Designing an antibody Fv against a PcfK-like protein

Target, a PcfK-like protein or one domain of it: MIDKAIAKLTEEMMKTDDPAIRAIEEHLTKRCTSIAVAEKLLDPEKTLKGALDAMRTEAKKRIINGVGVIPPDEGFRIVEGYFGISEIKETKQEQDNINVLDLI

Starting Fv: VH: QVQLVQSGAEVKKPGSSVKVSCKASGYTYFLYFIHWVRQAPGQGLEWIGWIIPELDLTEYNEKFKGKATITADESTNTAYMELSSLRSEDTAVYYCARQPVFGYPKYWGQGTLVTVSS VL: DIQMTQSPSTLSASVGDRVTITCRSSQSIDYGSYGNLLEWYQQKPGKAPKLLIYKASTLESGVPARFSGSGSGTEFTLTISSLQPDDFATYYCFQSRNTVATFGQGTKVEVK

The site comprises a target helix bearing L52 to I64, the loop from G66 to P71, the following helix, and residues near P19 and the C-terminus. Antibody residues are marked heavy or light and numbered sequentially along each chain; unmarked residues are the target's. All structures and binding outcomes here are computed, not measured. Each mutant is built on and compared with the current lead, initially the starting Fv.

1. What does heavy F30V/G103L do? Result: Computed binding goes down sharply, leaving no reliable pose. In the lead, heavy F30 (CDR-H1) rests on L52, M55 and R56, and heavy G103 (CDR-H3) forms a backbone hydrogen bond with I70. Leucine may crowd that close approach, though neither replacement is tested alone.

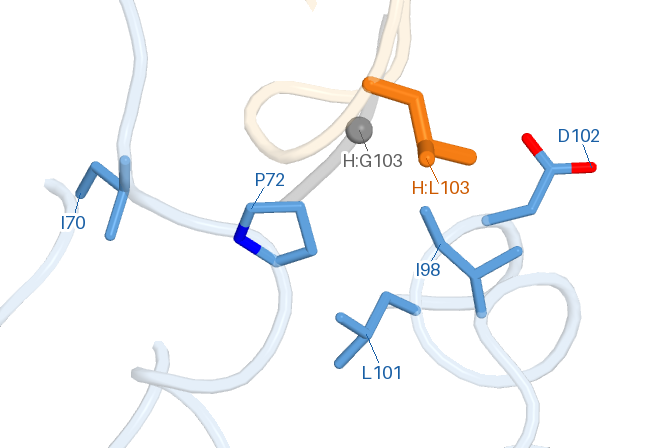
Heavy G103L near target I70, P72 and L101, with the old side chain gray, the new one orange and target residues blue. The close-ups each come from a single predicted structure, whose polar contacts are dashed; the description keeps to bonds found in a majority of the models.

2. How does heavy P100R/V101E fare? Result: The modelled interface deteriorates severely, and its geometry is uncertain. In the lead's CDR-H3, heavy P100 touches I104, while heavy V101 lies against I63 and I70 and bonds to the I70 backbone. Charges probably suit these nonpolar neighbors poorly.

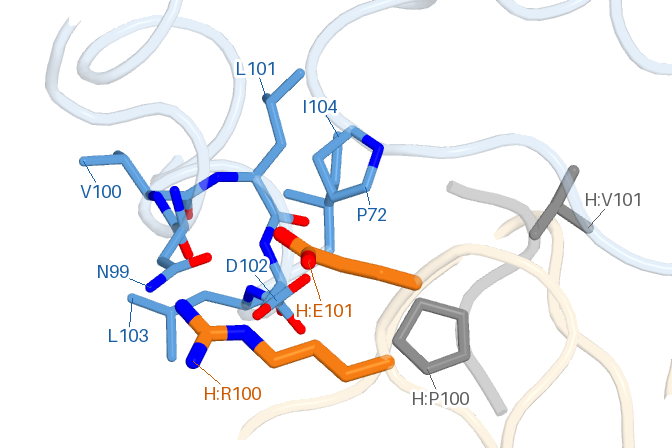
Heavy V101E and P100R laid onto the earlier pose, near target P72 and N99 to I104.

3. What follows from light Y34G/S96I? Result: Computed binding goes down. Light Y34 (CDR-L1) hydrogen-bonds to R62 and covers I70, P71 and E74, whereas glycine only grazes P71. Light I96 (CDR-L3) packs against G68 and V69, but serine's backbone bond to V69 disappears, as does that of light R97 to G68. The new packing apparently cannot offset these losses.

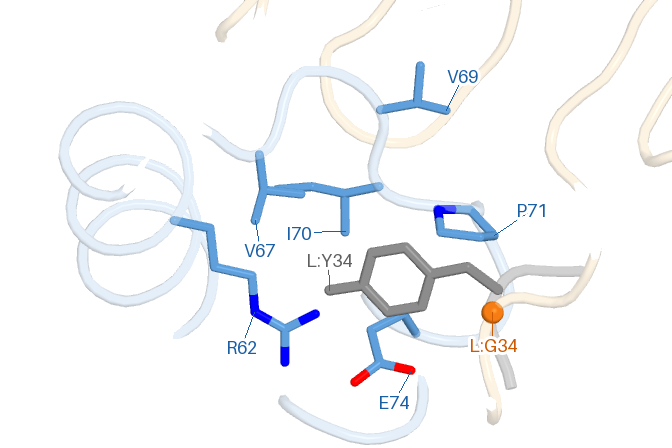
Light Y34G beside target R62, I70, P71 and E74.

4. What happens with heavy F30I/V101I/light R97E? Result: The modelled interface deteriorates. Heavy I30 merely brushes R56, and heavy I101 touches A59 and I63 but gives up I70. Light E97 lacks the backbone bond to G68, and light T99 loses its bond to G66. A looser hold on the target loop may outweigh a new salt bridge from heavy E54 to K60.

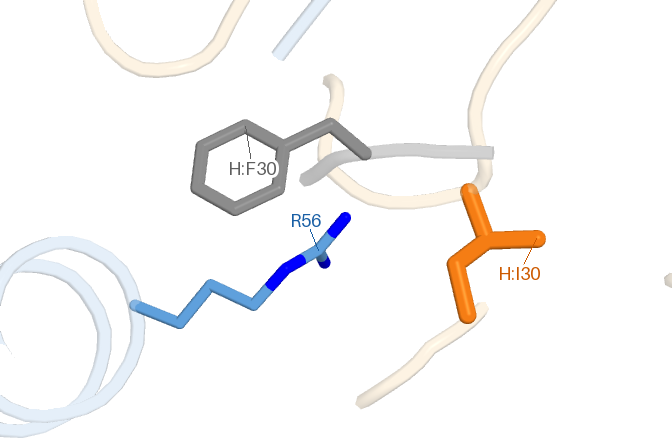
Heavy F30I near target R56, with the old binder laid onto the new pose.

5. What is the effect of heavy F33I/V101T? Result: There is a large drop in computed binding, with no dependable pose. Heavy F33 (CDR-H1) and heavy V101 both meet I63 in the lead. Removing a ring and adding a hydroxyl could weaken this hydrophobic cluster.

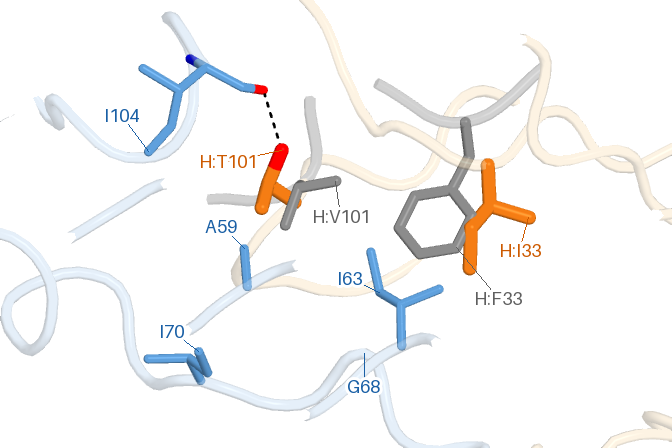
Heavy V101T and F33I near target A59, I63, G68 and I70.

6. How does heavy Y104H/light R97D compare? Result: Computed binding goes far down, and the Fv cannot be placed with confidence. Heavy Y104 (CDR-H3) normally lies on V69 and P72, which may suit the smaller, polar histidine less well. Light R97 bonds to G68 through its backbone, so any harm from aspartate may be indirect.

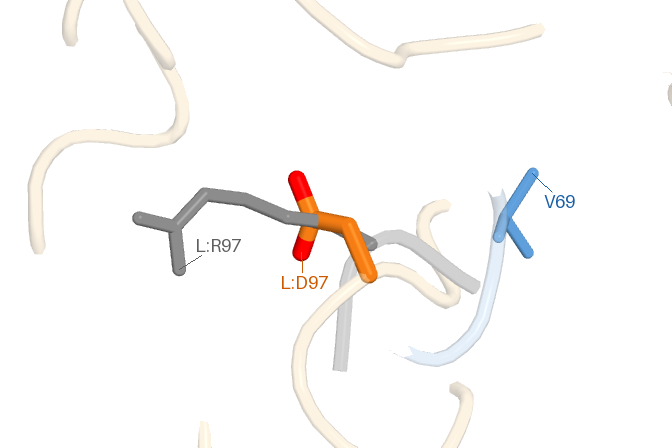
Light R97D near target V69.

7. What does heavy L31F/light L37T do? Result: Computed binding goes up, and this mutant becomes the current lead. In CDR-H1, heavy L31 reaches only R56, while phenylalanine also covers A59, K60 and I63. Light T37 (CDR-L1) keeps leucine's contact with V69. Broader coverage of the helix plausibly compensates for lost backbone bonds from heavy V101 to I70 and light T99 to G66.

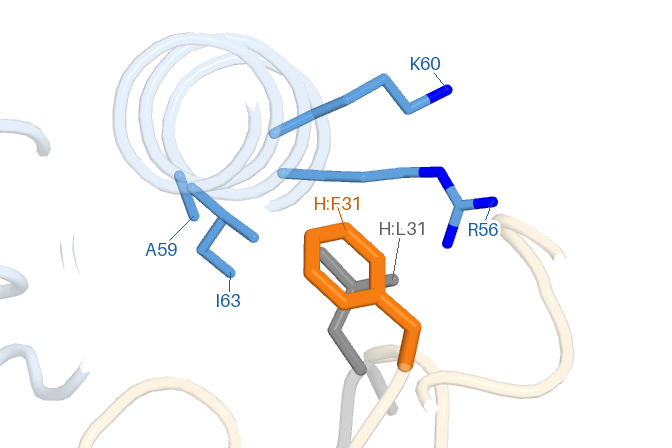
Heavy L31F beside target R56, A59, K60 and I63.

8. What comes of heavy F33I/F102M/Y107M? Result: The modelled interface deteriorates greatly, with no trustworthy pose. In the lead's CDR-H3, heavy F102 sits among M55, A59, I70, G75 and I78, while heavy Y107 makes no steady contact. Flexible methionine may fill that pocket less well than a ring, but heavy F33I again removes the ring beside I63, so the cause is unresolved.

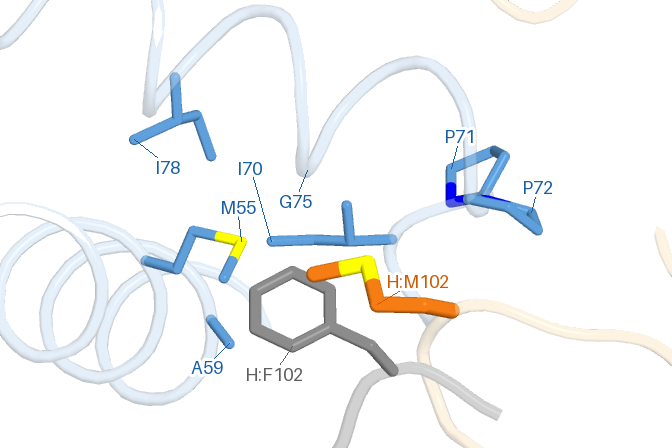
Heavy F102M among target M55, A59, I70, G75 and I78.

9. How does heavy Q99K/V101F/light Y34I fare? Result: Down goes computed binding, by a wide margin, and the pose is uncertain. In the lead, heavy Q99 (CDR-H3) hydrogen-bonds to the G68 backbone, and heavy V101 sits loosely near A59, I63 and I70. Lysine or a bulky ring may disturb this fit, and isoleucine cannot reproduce the light Y34 hydrogen bond to R62.

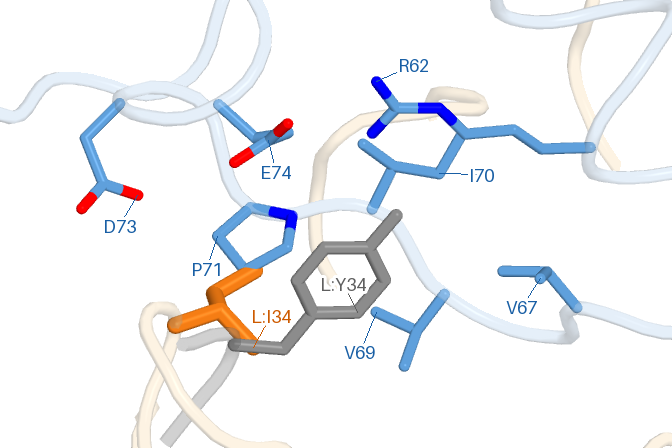
Light Y34I laid onto the earlier pose, near target R62, I70, P71 and E74.

10. What happens with heavy F30W/L57R/Y104V? Result: The modelled interface deteriorates drastically, leaving no credible arrangement. The lead's heavy F30 lies on A20, L52, M55 and R56, and heavy L57 (CDR-H2) just grazes I63. Tryptophan may be too bulky, arginine unwelcome near I63, or valine too short to cover V69 and P72 as heavy Y104 does.

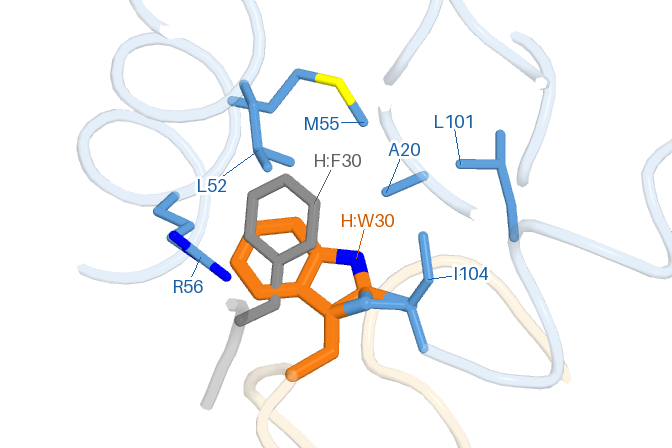
Heavy F30W near target A20, L52, M55 and R56.

11. What does heavy F31L do alone? Result: Computed binding goes down. Leucine keeps R56 but releases A59, K60 and I63, although heavy V101 regains I63 and its backbone bond to I70. This isolates a benefit of phenylalanine in this lead, probably from covering the helix.

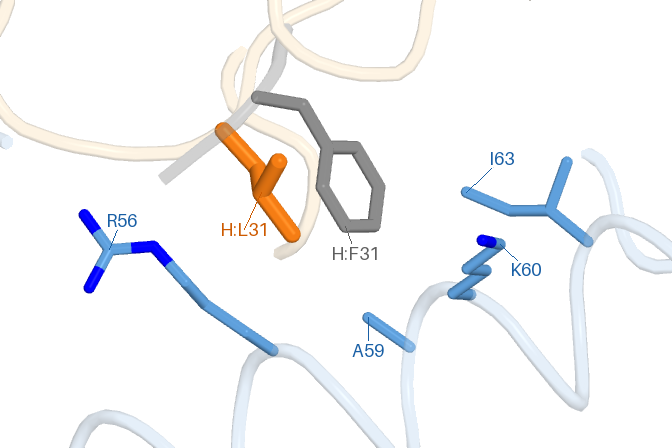
Heavy F31L beside target R56, A59, K60 and I63.

12. What is the effect of heavy Y29L/F30E/Y107M? Result: Computed binding is essentially unchanged, and the lead stays. Heavy Y29 (CDR-H1) packs against L52 and R56 and hydrogen-bonds to D53 in the lead, yet none of the new residues touches the target steadily. The heavy E54 salt bridge to R56 also goes, while light T99 regains its G66 bond. The contacts do not explain this tolerance, which suggests that the ring of heavy F30 is dispensable here.

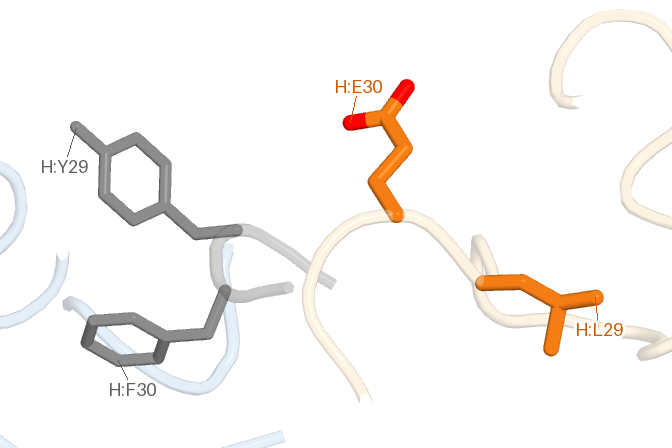
Heavy Y29L and F30E, with the old binder laid onto the new pose and no target residue close enough to draw.

13. How does heavy F33Y/L55F/light S96F compare? Result: The modelled interface improves, making this the current lead. Heavy Y33 trades packing on I63 for a hydrogen bond to the G68 backbone. Heavy F55 (CDR-H2) extends leucine's K60 contact to R56, A59 and I63, as heavy F31 shifts toward M55. Light F96 packs against G68 and V69 and bonds to the V69 backbone, where serine had only slight contact. Any of these could contribute.

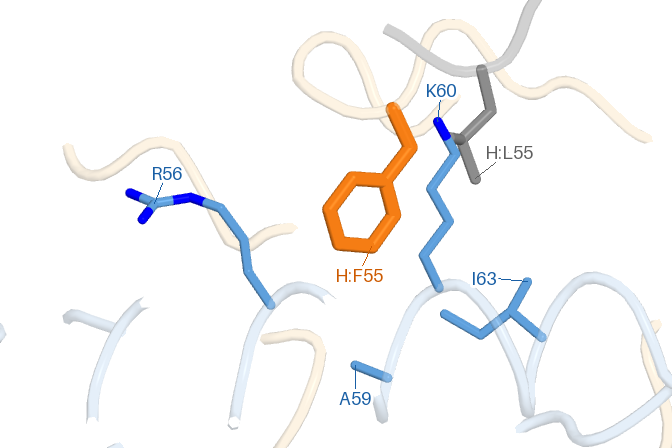
Heavy L55F beside target R56, A59, K60 and I63.

14. What follows from heavy G103Y/Y104F? Result: Computed binding goes down. Heavy Y103 reaches P72 and D102 and hydrogen-bonds to N99, but glycine's backbone bond to I70 is gone. Heavy F104 retains V69 and P72 and adds P71. The backbone pairing may matter more than the added packing, although heavy 104 also loses its hydroxyl.

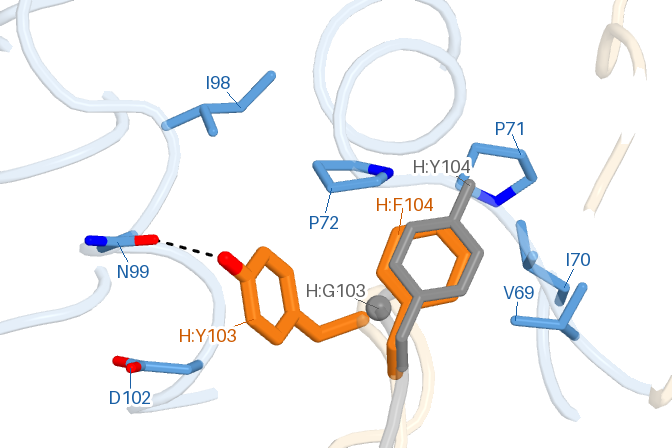
Heavy G103Y and Y104F near target V69 to P72, N99 and D102.

15. What comes of heavy P100Y/Y104V/light Y34D? Result: The modelled interface deteriorates steeply, with no convincing pose. Heavy P100 only skims D102 and I104 in the lead, but proline may shape CDR-H3. The other replacements remove rings from V69 to P72, and aspartate could repel E74.

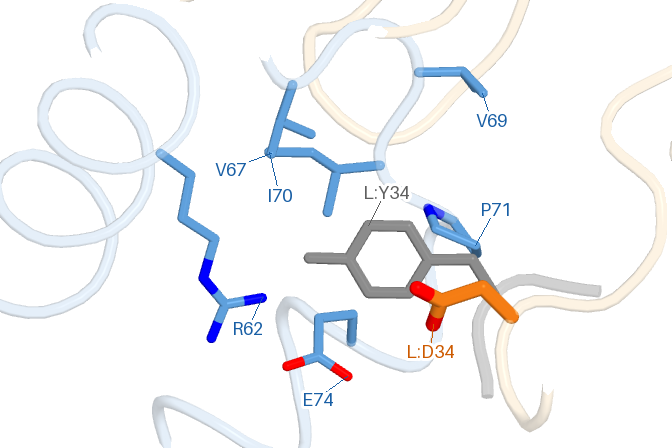
Light Y34D laid onto the earlier pose, near target R62, I70, P71 and E74.

16. What does heavy F55L/G103S/light Y34G do? Result: Computed binding goes down. Heavy L55 keeps only K60, heavy S103 lacks the I70 backbone bond, and light G34 scarcely reaches P71, E74 and R77. Heavy Y33 also loses its G68 bond. Light Y31 now hydrogen-bonds to R62, apparently without making up the difference.

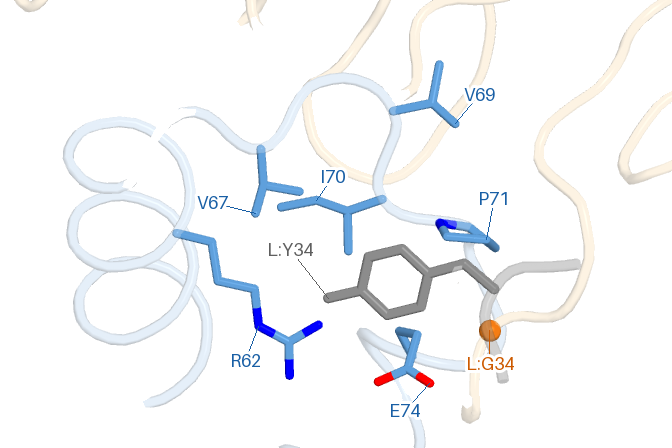
Light Y34G near target R62, I70, P71 and E74.

17. How does heavy F31L fare on the present lead? Result: Computed binding goes up, so this mutant becomes the current lead. Phenylalanine here lies on L52, M55 and R56, and leucine keeps only R56. Heavy Y27 gains L103 and heavy F30 gains R56, though heavy F55 releases A59 and I63. The contacts do not fully explain the reversal from mutant 11. Perhaps, with heavy F55 on the helix, a ring at heavy 31 crowds its neighbors.

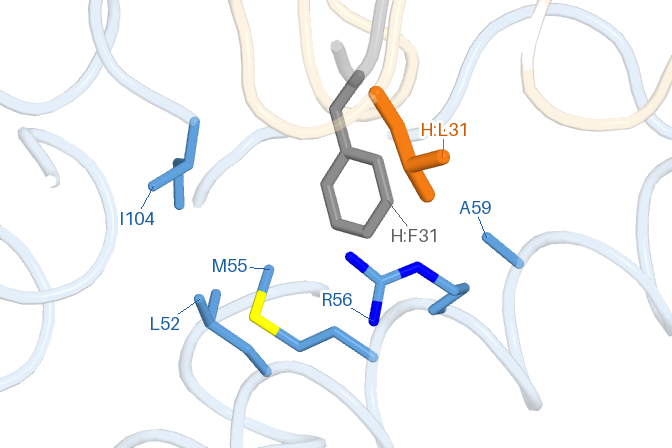
Heavy F31L near target L52, M55, R56 and A59.

18. What happens with light N98T? Result: The modelled interface holds about level, and the lead is retained. Asparagine and threonine at this CDR-L3 position both just brush G66, V67 and G68, which probably explains the indifference. Light T99 picks up I63 without evident benefit.

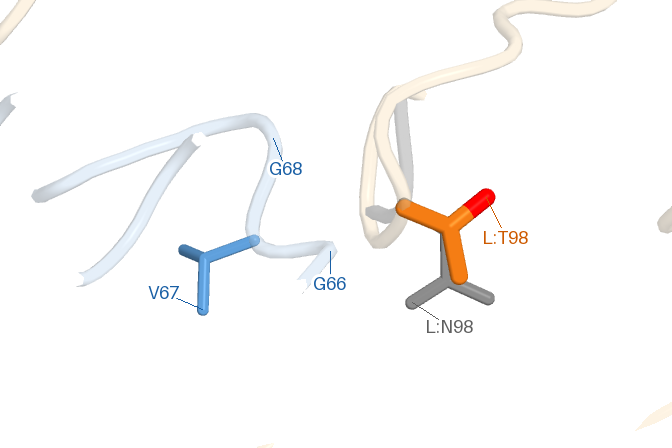
Light N98T beside target G66, V67 and G68.

The best design is mutant 17, which carries heavy F33Y/L55F and light L37T/S96F and has far better predicted binding than the start.

Final Fv: VH: QVQLVQSGAEVKKPGSSVKVSCKASGYTYFLYYIHWVRQAPGQGLEWIGWIIPEFDLTEYNEKFKGKATITADESTNTAYMELSSLRSEDTAVYYCARQPVFGYPKYWGQGTLVTVSS VL: DIQMTQSPSTLSASVGDRVTITCRSSQSIDYGSYGNTLEWYQQKPGKAPKLLIYKASTLESGVPARFSGSGSGTEFTLTISSLQPDDFATYYCFQFRNTVATFGQGTKVEVK

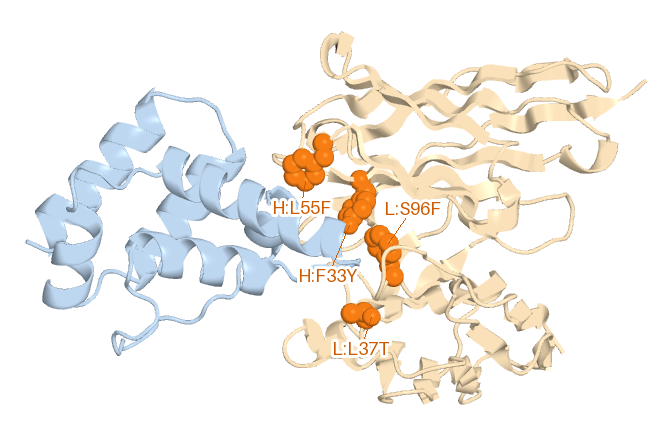
The final complex, with the target pale blue, the binder pale orange and side chains that differ from the start as orange spheres.

What does this target want? The predictions favor a close fit along the G66 to P71 loop, with backbone hydrogen bonds from heavy G103 and light F96, R97 and T99, plus one from the heavy Y33 hydroxyl. They also favor aromatic rings around that loop: heavy F102 in the hydrophobic pocket, heavy Y104 on V69 and P72, and light Y34 over I70 and P71, bonded to R62. On the helix, they favor nonpolar heavy W50, I52 and V101 around I63, and phenylalanine at either heavy 31 or 55 over both, with the best design using 55. Heavy 29, 30 and 107 and light 98 tolerate some change.

The predictions argue against adding a side chain at heavy 103, shrinking light Y34 or heavy Y104, replacing heavy P100, V101 or F102, and placing isoleucine at heavy 33 or an acid at light 97. These cautions all come from combined replacements, so each individual effect remains an inference.